Researcher: The target is a bacterial inorganic pyrophosphatase: MSQFSIYCKDKLVGHSKLESSDPPMGVAFGDFIPNNTYEDVKPEIVVSYGHQEHLELKVFTESGKQIPCIAVAIQDNTAELPEWLIVEVLGIPYPEYEEIFPQHVEAYKNKFKK

The starting nanobody, numbered sequentially along its chain, is: QVQLQESGGGLVQAGGSLRLSCAASGSISSMNVMGWYRQAPGKQREFVAISFFERTSYAGSVKGRFTISRDNAKNTVYLQMNSLEPEDTAVYYCNVQGYAGNYWGQGTQVTVSA

Computed backbone of the complex, before any changes:
């Protein structure tokens, strides 16, 4: 099962499996598993959802390829909801989406074969 | 730009129900984070409910009594409030967030009498 690396600028801040998707929209998202470095950026992440472009969030595959996308964002509501920590990757173009997430594309297609 | 307008507030006796609506002027999608917050006189604004994609969560004080829902085709988010208590008296605010915006409504008053 793939693990994707999440960077804030040049610093690794955690990982995600990006286990959830909206393939027609070019979206992958999932639980964000932070590392210790995340604590340095967490205060800014918490207050900036909706305007996180200055954080330069990036996502890399296990092989080290940066995922092309319009935006990466982190929802951190853990102060009130301990398990609400989500990373989202938006606007991933085709064909790259299907190359990176063939399982999401296949699962989406199978929803219409029931 | 998204403008939000809450409605459905009012005076209700304890044990009663109200349904709040929040109409958005722009398109909303499953990738928008929808929330309800409330502020009682003299208190800080507090979290009530949040929805993102298929995930929902609630403040402990309202869990089991309140339900957030959304109708993306109507650009509307709802809060169904059952078994209301006097402590639920507050101005209720709708919030819509996305990766590129954070919008608040002007609020609707809910008053629960004993």
């Amino acid at each position: 099962m793939s693990q994707f690396s999440i960077y804030c600028k040049d610093k690794l801040v955690g990982h995600s499996k990006l286990e959830s998707s909206d393939p027609p929209m070019g979206v992958a998202f999932g639980d964000f598993i932070p590392n210790n470095t995340y604590e340095d950026v967490k205060p800014e992440i918490v207050v900036s959802y909706g305007h996180q472009e200055h954080l330069e969030l990036k996502v890399f595959t296990e092989s080290g390829k940066q995922i092309p996308c319009i935006a990466v964002a982190i929802q951190d509501n853990t102060a009130e909801l301990p398990e609400w920590l989500i990373v989202e990757v938006l606007g991933i173009p085709y064909p790259e989406y299907e190359e990176i997430f063939p399982q999401h594309v296949e699962a989406y297609k199978n929803k219409f074969k029931k | 730009q998204v403008q939000l307008q809450e409605s459905g507030g009012g005076l209700v006796q304890a044990g009663g129900s109200l349904r709040l609506s929040c109409a958005a002027s722009g398109s909303i999608s499953s990738m928008n984070v929808m929330g309800w917050y409330r502020q009682a006189p003299g208190k800080q604004r507090e979290f009530v409910a949040i929805s993102f994609f298929e995930r929902t969560s609630y403040a402990g004080s309202v869990k089991g009594r309140f339900t957030i829902s959304r109708d993306n085709a109507k650009n509307t988010v709802y809060l169904q409030m059952n078994s209301l208590e006097p402590e639920d008296t507050a101005v209720y605010y709708c919030n819509v967030q996305g990766y590129a915006g954070n919008y608040w409504g002007q609020g609707t008053q809910v008053t629960v009498s004993a």

Modeller: All structures and binding outcomes here are computed predictions, not measurements.

Researcher: What does the substitution R55G do in the binder's CDR2?

Modeller: It is predicted to be strongly deleterious. R55 forms salt bridges with the target's E19 and D31 and lies against its W84 and I86. With glycine, the binder cannot be placed reliably, probably because it loses both the positive charge and the long nonpolar stem of arginine. The starting design remains the running best.

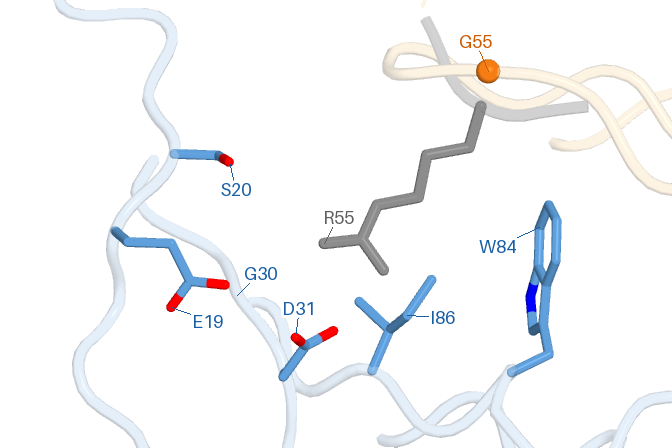
R55G is overlaid on the earlier pose, with the old side chain gray, the new residue orange, and target residues E19, D31, W84 and I86 among those in blue. In every panel, a dashed line is a polar contact in that particular model; the text counts only contacts that most of the models share.

Researcher: What about F53G, in the same loop?

Modeller: Predicted binding is much weaker. F53 rests against the target's D22 and F29, whereas glycine holds no lasting contact. The binder shifts and picks up other contacts, including a hydrogen bond from its S57 to target E83, but its V33 leaves target Y49 and its F52 leaves target Q75 and W84. The ring seems to help seat the whole binder.

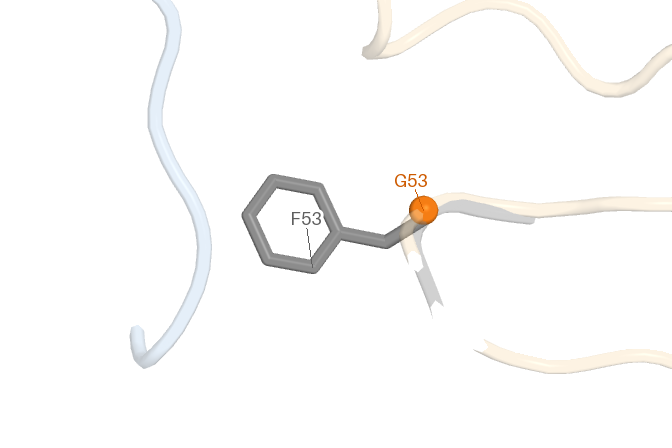
F53G is shown with the old binder laid onto the new pose and no target residue near enough to draw.

Researcher: How does I50E fare, also in CDR2?

Modeller: This candidate is predicted to bind far more weakly. I50 sits against the target's W84, and the glutamate version has no dependable pose. A likely cause is the cost of burying a charge beside that ring.

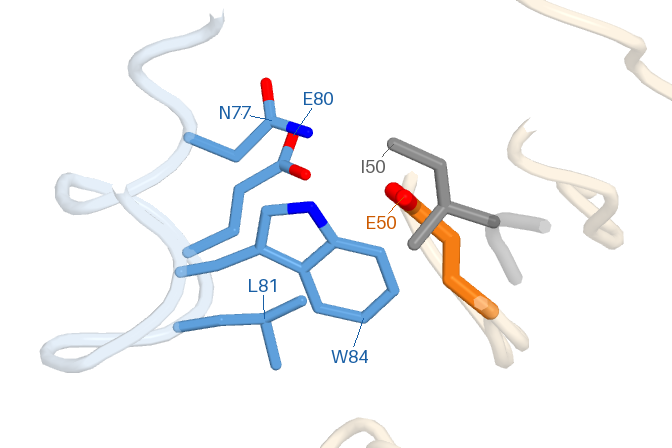
I50E is shown with target residues N77, E80, L81 and W84.

Researcher: And V33W, in CDR1?

Modeller: It is predicted to be highly deleterious. V33 fits against the target's Y49 and Q75, but with tryptophan no convincing arrangement emerges. The large indole may simply not fit.

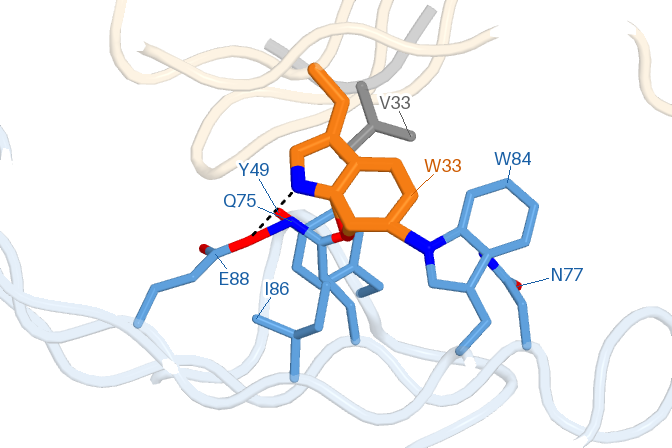
V33W appears among target residues Y49, Q75, N77, W84, I86 and E88.

Researcher: Back at binder position 50, what happens with I50H?

Modeller: Predicted binding is far weaker. Histidine keeps the contact with target W84 and adds a hydrogen bond to target N77, so the contacts alone do not explain the drop. Taken with I50E, it suggests that this spot tolerates polar side chains poorly.

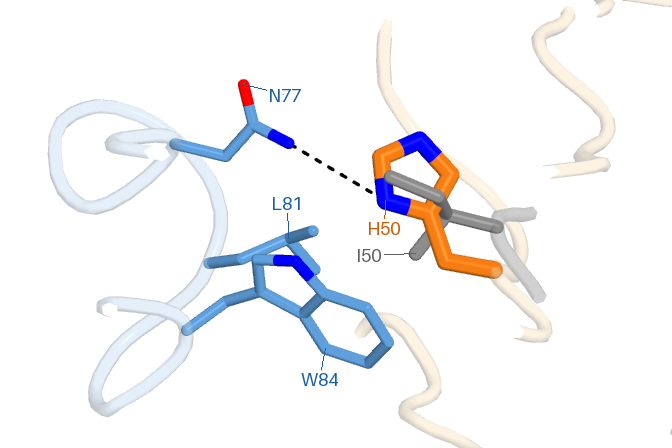
I50H is drawn beside target residues N77, L81 and W84.

Researcher: What does G101E do in CDR3?

Modeller: It is predicted to be neutral, so the starting design is still the running best. The backbone hydrogen bond between G101 and target G50 fades to a glancing contact, while the binder's Y99 gains contact with target E53. The two changes may offset each other.

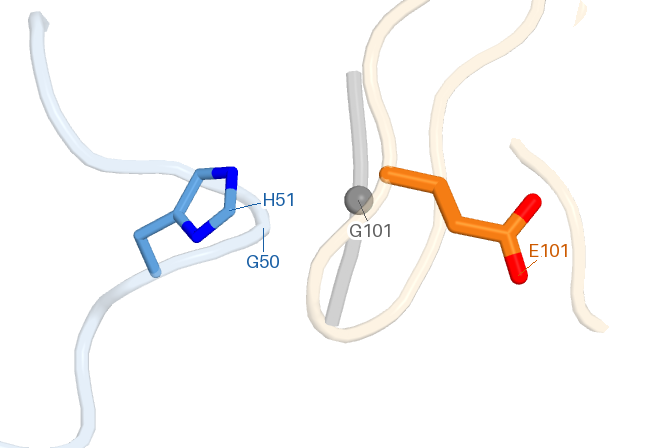
G101E is shown with target residues G50 and H51.

Researcher: What is the outcome for F53Y?

Modeller: Predicted binding is stronger, and this candidate becomes the running best. Tyrosine keeps the ring against target D22 and F29, reaches target V27, and forms a hydrogen bond to D22. Its hydroxyl plausibly gives the acidic residue a partner without sacrificing aromatic packing.

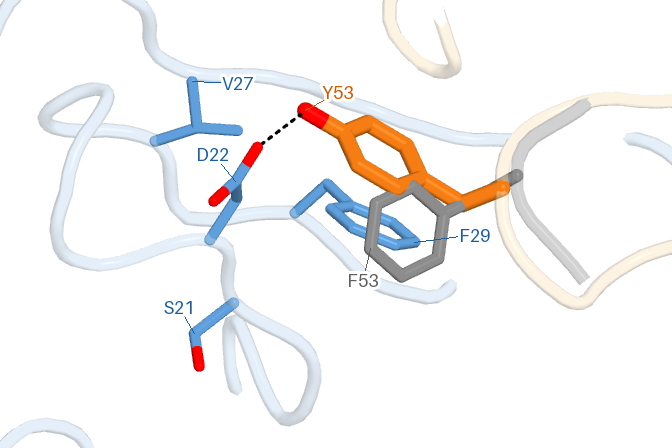
F53Y appears with target residues S21, D22, V27 and F29.

Researcher: On that background, what does S57G do in CDR2?

Modeller: It is predicted to be beneficial and joins F53Y in the running best. Serine sits against the target's L81 and W84, while glycine only grazes them. No new contact accounts for the gain. Removing the side chain may relieve crowding, or let the backbone adopt a more comfortable shape.

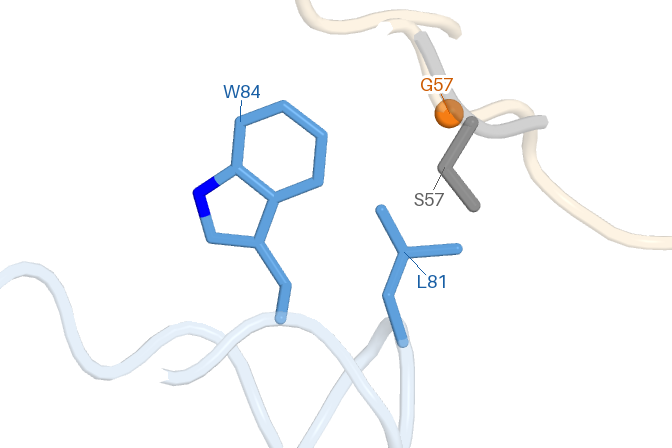
S57G is drawn next to target residues L81 and W84.

Researcher: How about M31G, in CDR1?

Modeller: Predicted binding is about the same, and methionine stays. In the running best, M31 touches the target's M25 and V27. Glycine gives up those contacts, and the binder's Y53 also loses target V27. This nonpolar patch apparently contributes little.

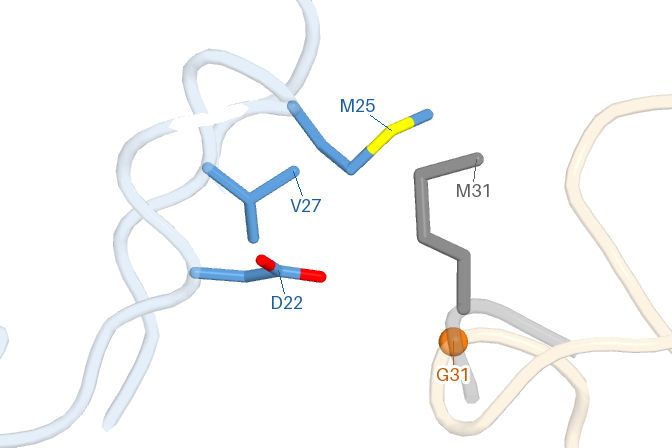
M31G is shown with target residues D22, M25 and V27.

Researcher: What follows from F52L, in CDR2?

Modeller: Predicted binding is weaker. F52 nestles among the target's F29, Q75, W84, I86 and E88, of which leucine reaches only W84 and I86. The binder's M31 also loses target V27. Its R55 gains a hydrogen bond to target S20 and contact with target F29, but these seem unable to make up for the broad aromatic ring.

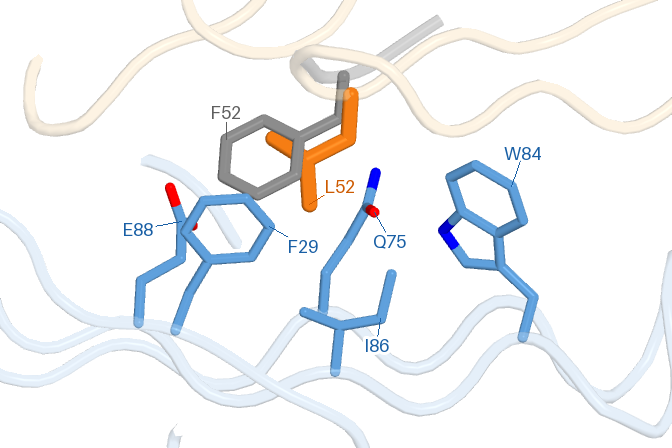
F52L appears among target residues F29, Q75, W84, I86 and E88.

Researcher: And the neighbouring substitution, S51A?

Modeller: The prediction is neutral, and it is not carried forward. Serine and alanine both merely brush target W84, so the hydroxyl probably does little at the interface.

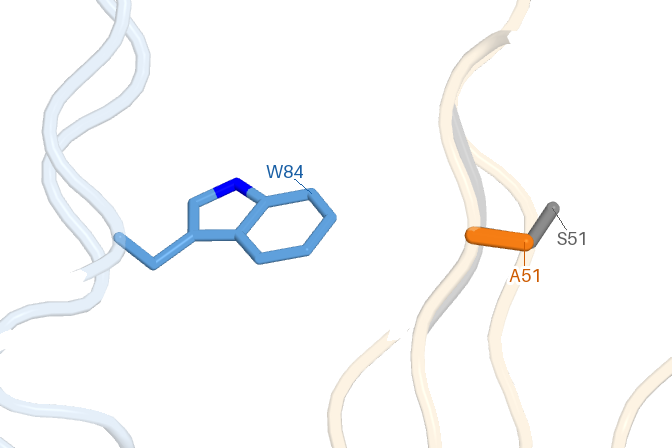
S51A is drawn with target residue W84.

Researcher: What about Y58N, further along CDR2?

Modeller: Predicted binding is essentially unchanged, and tyrosine is retained. Either residue has only marginal contact with target L81, which may be why such a change in size and polarity is tolerated.

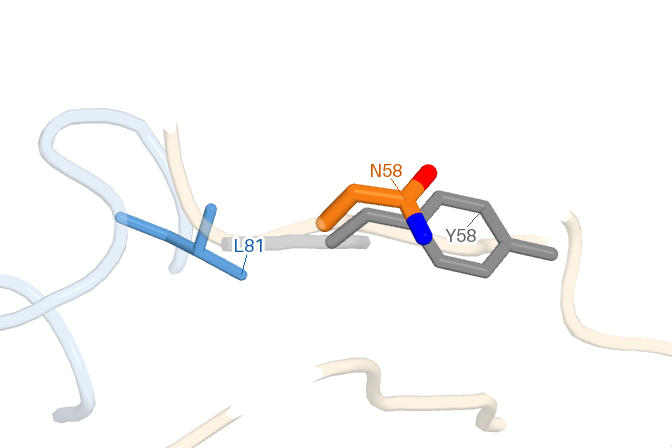
Y58N is shown beside target residue L81.

Researcher: How does G57I compare with the running best?

Modeller: It is predicted to be severely deleterious. Glycine just skims the target's L81 and W84, and with isoleucine the complex has no trustworthy pose. A branched side chain probably lacks room here, even though those neighbours are hydrophobic.

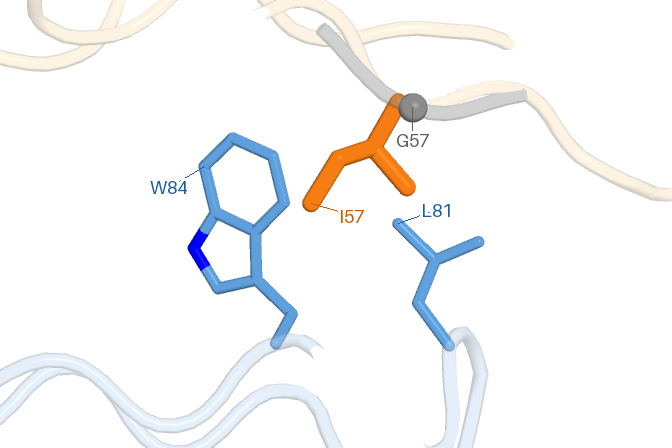
G57I is overlaid on the earlier pose, with target residues L81 and W84.

Researcher: What does V33A do?

Modeller: It is predicted to be neutral, so valine stays. Alanine loses target Y49 and keeps only a faint contact with target Q75, which the binder's F52 also stops packing against. Set beside V33W, this suggests that the position accepts a smaller residue much more readily than a bulky one.

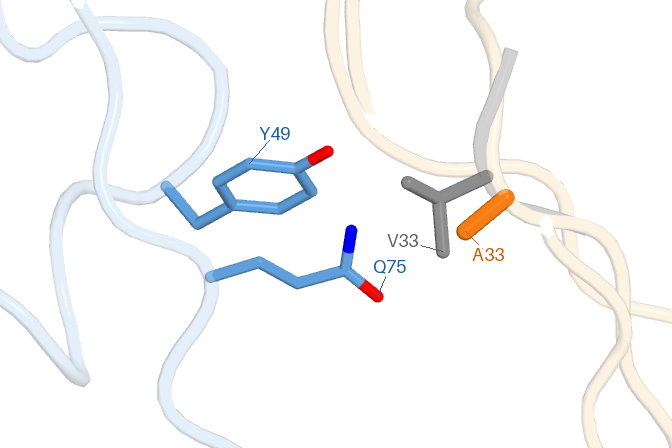
V33A appears with target residues Y49 and Q75.

Researcher: And G57K?

Modeller: Predicted binding is much weaker. Unlike glycine, lysine lies firmly against target L81 and W84, and it forms a salt bridge with target E83. The binder's R55 gains target G30, but its M31 loses target V27 and its framework residue F47 loses target E80. As with isoleucine, bulk here seems to disturb the wider fit, and an attractive charge pair does not rescue it.

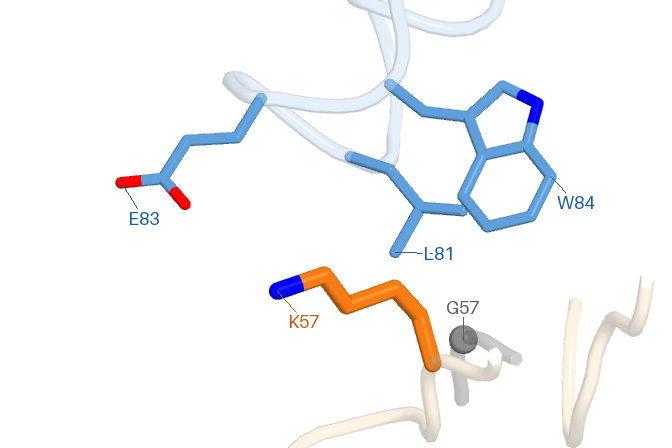
G57K is drawn with target residues L81, E83 and W84.

Researcher: What happens with I50L?

Modeller: Predicted binding holds level, and isoleucine is kept. Leucine retains target W84 and also reaches target N77 and L81, with no evident benefit. Compared with glutamate and histidine, it suggests that nonpolar character matters more here than exact shape.

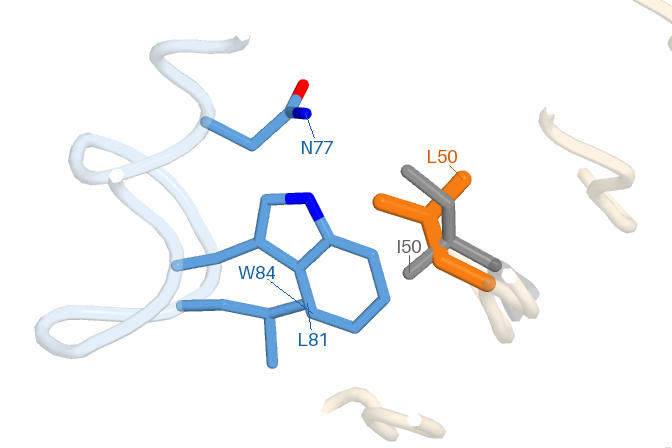
I50L is shown with target residues N77, L81 and W84.

Researcher: How does G101S fare?

Modeller: It is predicted to be beneficial and is carried forward. In the running best, G101 only brushes target G50, having lost the backbone hydrogen bond of the starting design. Serine restores it. Because the bond joins main-chain atoms, the side chain presumably acts indirectly, perhaps steadying the loop in a way that the larger, charged glutamate does not on the earlier background.

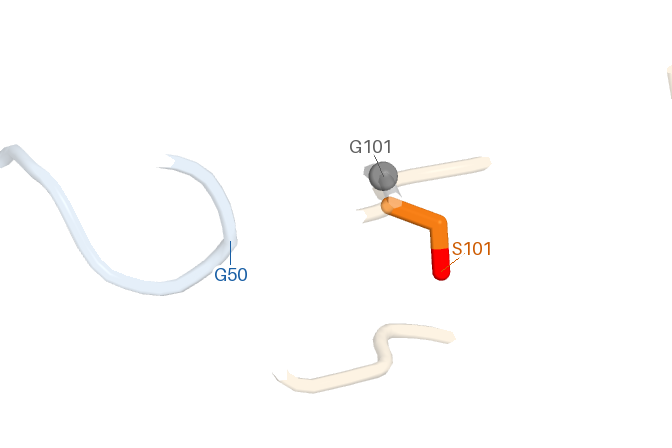
G101S appears beside target residue G50.

Researcher: Which design is best overall?

Modeller: F53Y+S57G+G101S, which has a confidently modelled interface and far stronger predicted binding than the start: QVQLQESGGGLVQAGGSLRLSCAASGSISSMNVMGWYRQAPGKQREFVAISFYERTGYAGSVKGRFTISRDNAKNTVYLQMNSLEPEDTAVYYCNVQGYASNYWGQGTQVTVSA

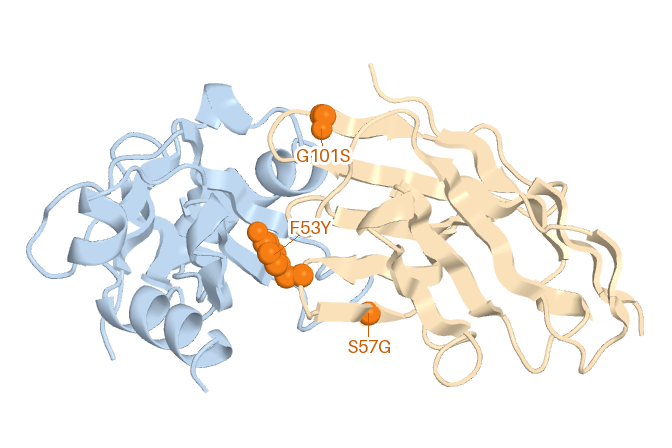
The whole final complex shows the target in pale blue and the binder in pale orange, with orange spheres marking F53Y+S57G+G101S.

Researcher: So what does this target want from a binder?

Modeller: The predictions favor an interface carried by CDR2. Binder position 52 prefers phenylalanine to leucine against the target surface around F29, W84 and I86. Position 53 wants an aromatic ring, preferably tyrosine, which can hydrogen bond to target D22. Arginine at 55 pairs with target E19 and D31, and isoleucine or leucine at 50 covers target W84. Glycine does best at 57, where space appears tight. In CDR3, serine at 101 is favored, along with its backbone hydrogen bond to target G50.

Binder positions 31, 51 and 58 tolerate the substitutions tried, and 33 accepts valine or alanine. The predictions argue against stripping the side chains from 53 or 55, placing polar or charged residues at 50, and adding bulk at 33 or 57. A new hydrogen bond or salt bridge is not enough to make a substitution favorable.